A nanobody against the UPF0102 protein GH816_06455

The surface we are looking at is made of a pair of neighbouring strands, the loops around them and parts of nearby helices, with exposed hydrophobic side chains set among arginines. It belongs to the UPF0102 protein GH816_06455 from Pseudomonadota, and the binder covering it is a nanobody of 124 residues. Every structure and every effect on binding here is computed, and none is measured.

Here is the target: MPSRQQLRGLWAQQRAKDHLVSQGLRFIAENVGYRCGELDLIMADGDGLVFVEVRWRLSSRFGGALASVTRSKRQRLIRAAQCYLAATHLGRDRMAGLVAARFDVVGVEPEGLVWVPNAFGLDHDALGVRSL

And here is the starting nanobody: QVQLQESGGGLVQTGGSLRLSCKASGRTFGIVGMAWSRQAPGKQREFVASIDWSDGSTYYSGSVKGRFTVSRDNAKETVYLQMNDLKPEDSAVYYCAAARKRSGPGGYVTIAYWGRGTQVTVSS

Predicted structure:
């Protein structure tokens, strides 16, 4: 049985996914794990990839969601995204070439949601991928 | 709809101080807070500081906490970033951002507007 904390995390991620779908993004994958890190949600926005970090928050303050994604967490997310992009060239036509990508942060609260599109980007030349 | 104009950047020596300003103009009534981010060449954009309109709460990244202070002038729709004890690692383009709440049931907060940025260069 998942812990109470794990159940809140799953609920928050579903809330984030449902919100992003309602805003026109398309779901690709979730909970994609690598040795160097895990990606919570992977979405498409038109032809672009959107990697989404989901944070459970107990307050309505957007600054808390942004502050919670530390430099070390960003680096782990970027490495995980690099692994994902390398792996998916095996199965996806749009991944065979240049792919636009960005990182979004979604903070989820019982009474609300914060969505920060393009919260951070990939370093130049890291994957041959452009920030959106 | 909303324009953000940063100012106050420049060249300063290590240990020095600068004060950045960001003025919001246009239809600002839906803004719920403002934030500062920065980006150095070849690095990811990173969060620096934010201030919430509702209660004045502030948040800081670990790298600037204790050295930088964000504040607001409600009468002028202006946010400031006081940067003290500057280090070469603080050199970056600093961007102002504004968050707005989309109203209605199930509404959400998002970063809706970005400024053009102001360069801060800290020399040794």

Numbering simply runs along each chain, with no antibody scheme. Each variant is built on the current lead and compared with it.

We begin in CDR3. The I111P variant looks, in the prediction, like a far worse binder than the starting design. Binder I111 rests against target F62 and V116, and with proline the model finds no convincing complex. Proline lacks a backbone NH and restricts the chain, which probably disturbs the adjoining stretch that hydrogen-bonds to the target's strand.

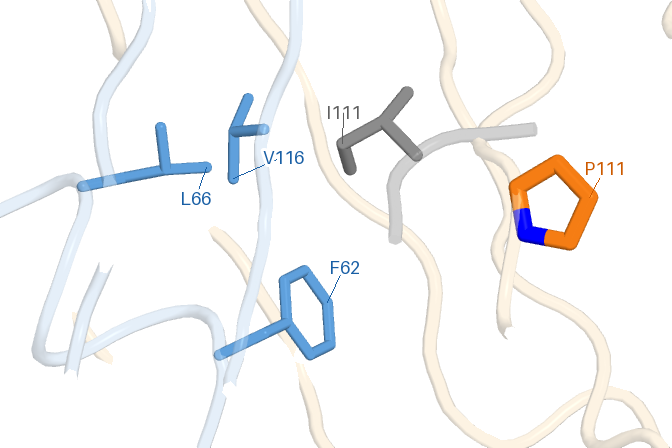
I111P laid onto the earlier pose beside target F62, L66 and V116, with the old side chain gray, the new one orange and target residues blue. In every panel, a dashed line is a polar contact in that particular model; a bond that most other predictions lack is treated as absent in the text.

Next door is T110F, and predicted binding drops sharply. The CDR3 threonine donates a hydrogen bond to the backbone of target W115, while the variant has no reliable placement. Phenylalanine has no hydroxyl, and its ring may be too bulky so close to the strand.

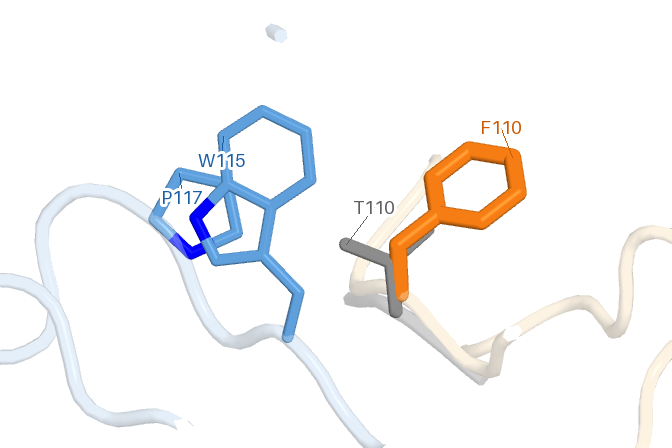
T110F, with target W115 and P117.

Incorporating Y108L, also in CDR3, is expected to boost affinity. The tyrosine lies against target H19, Q23, L113 and W115 and hydrogen-bonds to Q23. Leucine gives that up and pairs its backbone with target L113, and the pose shifts. Binder T110 takes over the strand pairing from V109, which now meets target H19, while the salt bridge from binder E46 to target R74 is lost. The loop seems to have slid into a more favorable register, and this becomes the current lead.

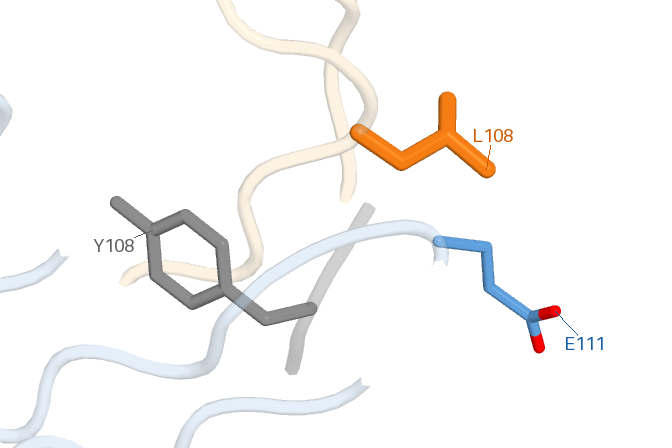
Y108L, with the old binder laid onto the new pose and target E111 drawn.

When A35V/Y113V is introduced, the modelled complex is far weaker, and we discard the pair. Binder A35 in CDR1 sits against target F62, binder Y113 in CDR3 has no lasting contact, and the variant cannot be placed with confidence. Valine may crowd F62, though this variant cannot separate the two edits.

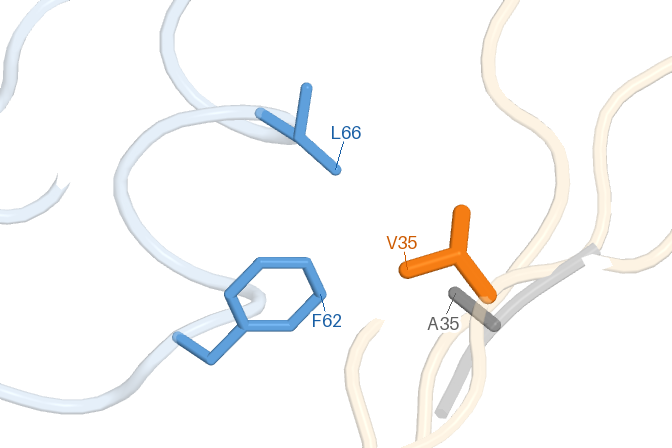
A35V, with target F62 and L66.

Upon I111S, the complex is predicted to form less readily. In the shifted pose, this CDR3 isoleucine lies on target W115, which serine only grazes, and the binder's W114 also loses touch with target L66. A small polar side chain probably leaves too much of the target's tryptophan uncovered, so isoleucine stays.

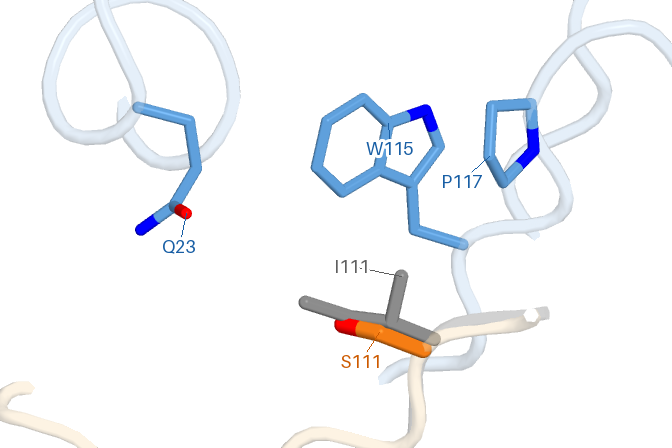
I111S, with target Q23, W115 and P117.

Moving to CDR2, D52S is computed to be an affinity-reducing change. The aspartate forms a salt bridge with target R61, whereas the neutral serine hardly reaches it. Losing that charge pairing is the likely cost, and we keep D52.

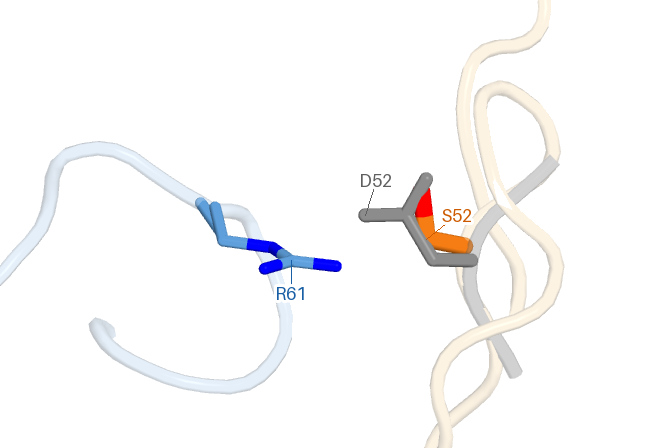
D52S, with target R61.

In the same loop, the D55A variant is predicted to bind neither better nor worse than the current lead, which stays as it is. D55 also forms a salt bridge with target R61, and alanine makes no consistent contact. So two aspartates facing the same arginine need not matter equally, and perhaps D52 is partner enough.

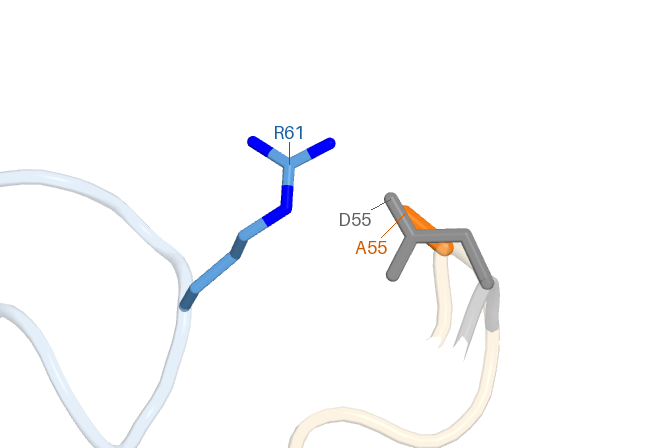
D55A, with target R61.

With G33P in CDR1, computed binding goes down. Glycine brushes target F62, and proline keeps no contact. Binder M34 and Y59 gain contacts with target F62 and R61 respectively, but framework Q44 loses its hydrogen bond to target R74. The rigid proline may reshape the loop and tilt the binder, so it is left out.

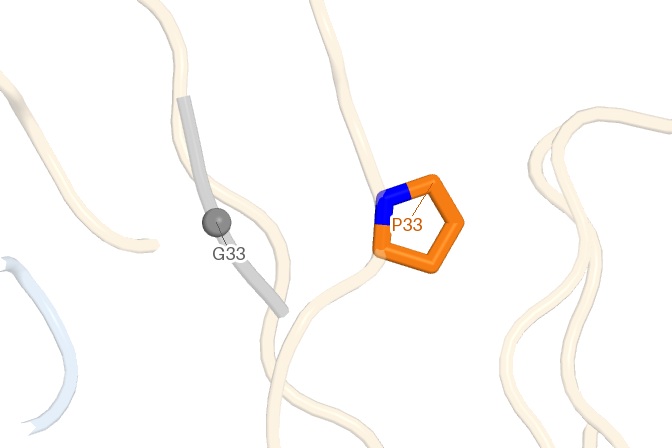
G33P, with the old binder laid onto the new pose and no target residue near enough to draw.

Incorporating G106S/T110Y in CDR3 is expected to cut affinity severely. The backbone of G106 hydrogen-bonds to target R15, and T110 pairs with target L113 and W115 while touching V114. The variant yields no dependable pose and is dropped. An aromatic at 110 echoes T110F, though the serine could contribute too.

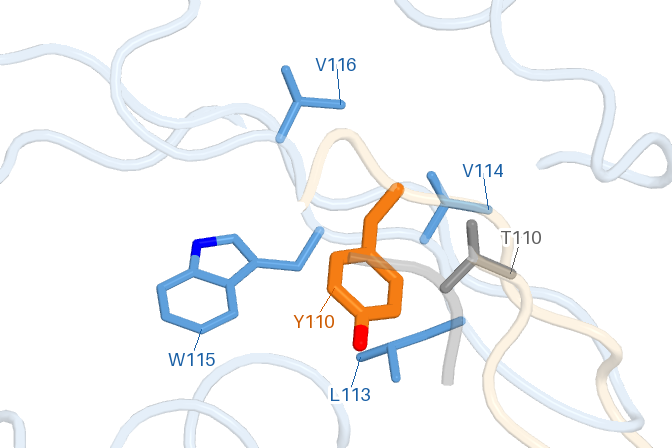
T110Y laid onto the earlier pose, with target L113, V114, W115 and V116.

When F29S is introduced in CDR1, the predicted complex is tighter. Neither phenylalanine nor serine holds a contact with the target, so the local contacts do not explain this. Elsewhere, framework R45 gains a backbone hydrogen bond with target F120, and framework F47 meets target G63. The effect is presumably indirect, and F29S joins the current lead.

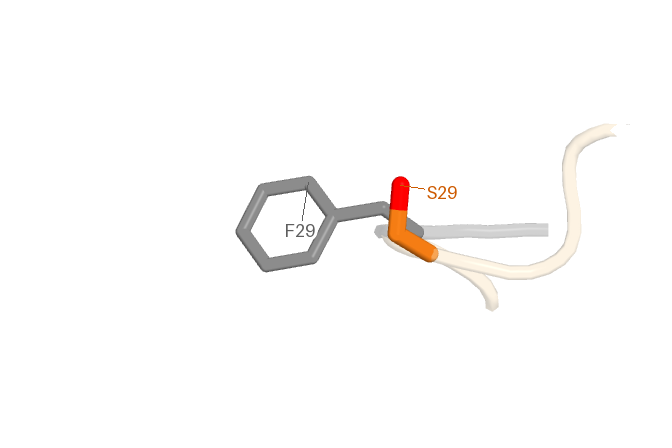
F29S, with no target residue near enough to draw.

Upon G33R/L108M, the modelled complex forms far less readily. Binder G33 in CDR1 only skims target F62, and L108 in CDR3 only skims target G112 and L113. With both replaced, no credible arrangement emerges. Arginine may be too large for position 33, but methionine is not cleared, and neither is kept.

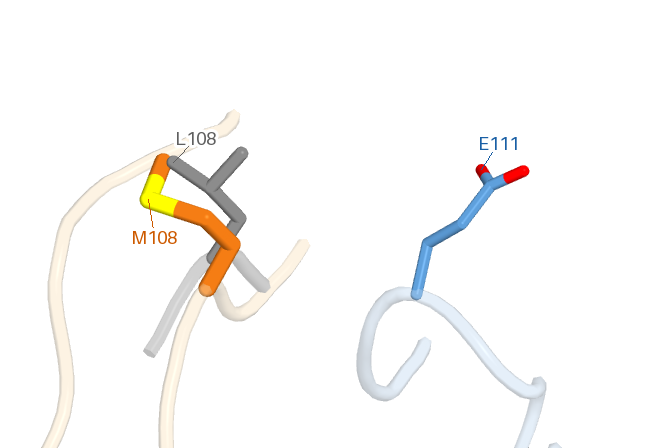
L108M, with target E111.

The D52G/D55E/A97D/A112G variant is predicted to be a strongly affinity-reducing change. Both CDR2 aspartates pair with target R61. In CDR3, A97 touches target F62, and A112 touches F62 and V116 while bonding to the backbone of W115. The variant has no trustworthy pose and is set aside. Removing D52 and putting a charge against F62 are both plausible causes, but we cannot divide the blame.

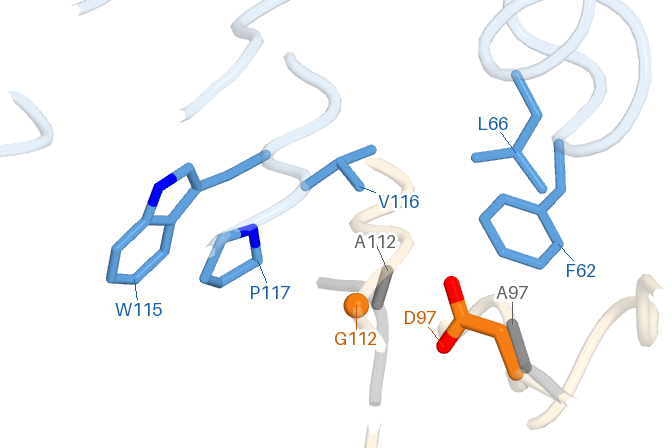
A112G and A97D laid onto the earlier pose, with target F62, L66, W115, V116 and P117.

The A99G/A112W variant, with both edits in CDR3, looks in the model like a better binder than the current lead. Tryptophan keeps alanine's contacts with target F62, V116 and the W115 backbone, and extends to G63 and L66. Glycine at 99 draws back from F62, possibly making room for the large ring, though neither edit is tested alone.

Around them, binder V32 reaches target F62, S50 hydrogen-bonds to its backbone, and E46 regains its salt bridge to target R74. Binder A35, Q44 and R45 give up contacts with F62, R74 and F120 respectively. We carry both edits forward.

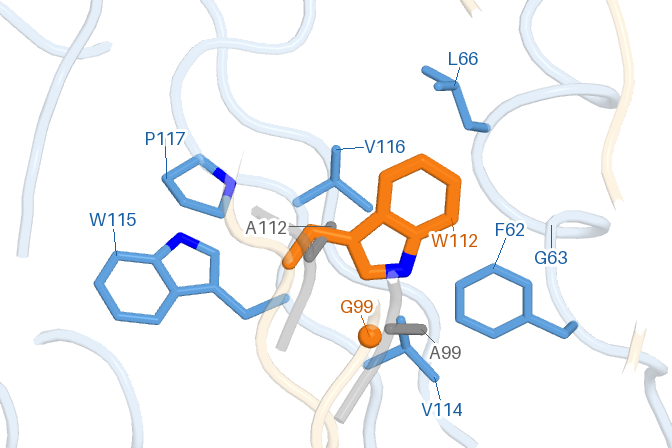
A112W and A99G, with target F62, G63, L66, V114, W115, V116 and P117.

With I51L/Y59V/L108Y/Y113V, predicted binding goes up, and all four enter the current lead. In CDR2, position 51 remains a faint contact with target F62, while V59 keeps target R61 but lets go of G63 and G64. Binder V113 in CDR3 stays off the target, and its being tolerated here casts suspicion on A35V in the earlier pair.

Tyrosine returns to 108, but in new surroundings. Where leucine offers a backbone bond to target L113, tyrosine also hydrogen-bonds to target E109, lies along E109, E111 and G112, and pairs with the E111 backbone. Binder Q44 hydrogen-bonds to target R74 again, and S57 meets R61. The tyrosine is a tempting explanation, although no single edit can take the credit.

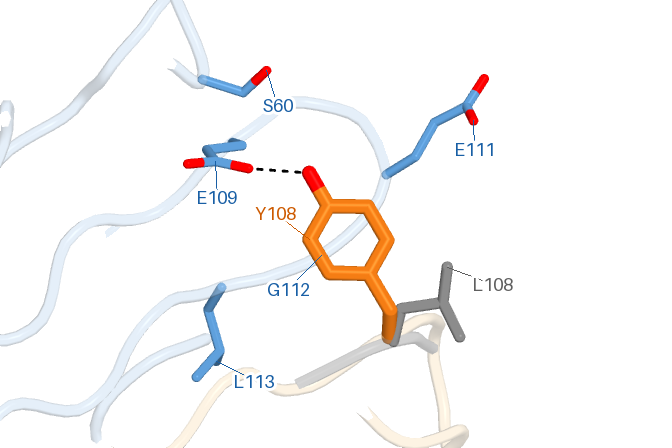
L108Y, with target S60, E109, E111, G112 and L113.

Incorporating G33Q/G107R/T110Y/W112F is expected to reduce affinity greatly. Binder G33 in CDR1 and G107 in CDR3 lightly touch target F62 and E111 respectively, T110 holds the strand pairing, and W112 covers the patch around target F62 and L66. The model cannot settle on a pose, and the variant is rejected. Replacing G33 and placing an aromatic at 110 repeat earlier setbacks, so this says little about phenylalanine at 112.

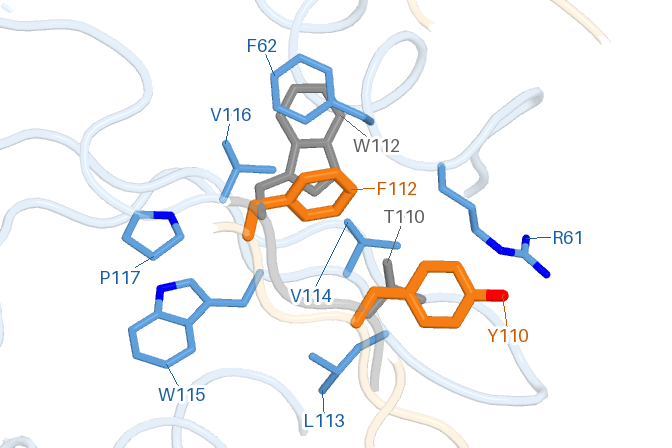
W112F and T110Y, with target R61, F62, L113, V114, W115, V116 and P117.

The best design overall carries F29S/I51L/Y59V/A99G/A112W/Y113V, with position 108 back at its original tyrosine. It is predicted to bind far better than the start, with a confidently modelled interface.

Here is its sequence: QVQLQESGGGLVQTGGSLRLSCKASGRTSGIVGMAWSRQAPGKQREFVASLDWSDGSTVYSGSVKGRFTVSRDNAKETVYLQMNDLKPEDSAVYYCAAGRKRSGPGGYVTIWVWGRGTQVTVSS

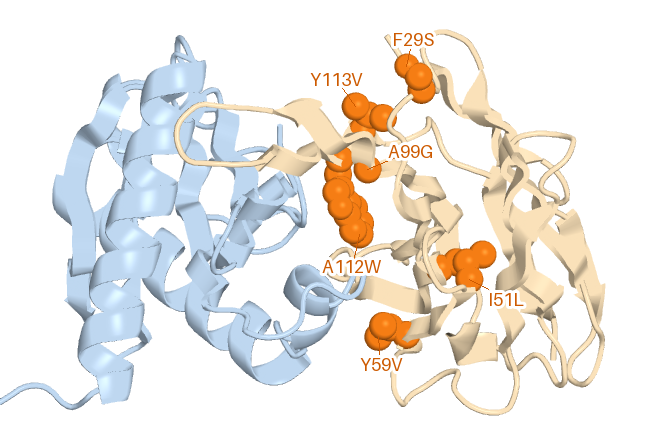
The whole final complex, with the target pale blue, the binder pale orange and the side chains that differ from the start as orange spheres.

So what does this target want? The predictions favor a CDR3 that runs along the target's strand, with binder positions 108, 110 and 112 pairing backbone to backbone with target E111, L113 and W115. They favor threonine at 110, a hydrophobic isoleucine at 111 to cover target W115, and tryptophan at 112, together with glycine at 99, over target F62, L66 and V116. The choice at 108 seems to depend on the pose, with tyrosine reaching target E109 in the final one.

Around that core, the predictions favor keeping aspartate at binder 52, near target R61 and F62, while the charge at 55 looks dispensable. The framework also takes part, with Q44 and E46 facing the target's arginines and F47 and W114 against target L66, although those positions are never edited. The things to avoid are proline or serine at 111, aromatics at 110 and proline at 33. Larger residues at 33 and 35 also look risky, though that evidence comes only from combined edits.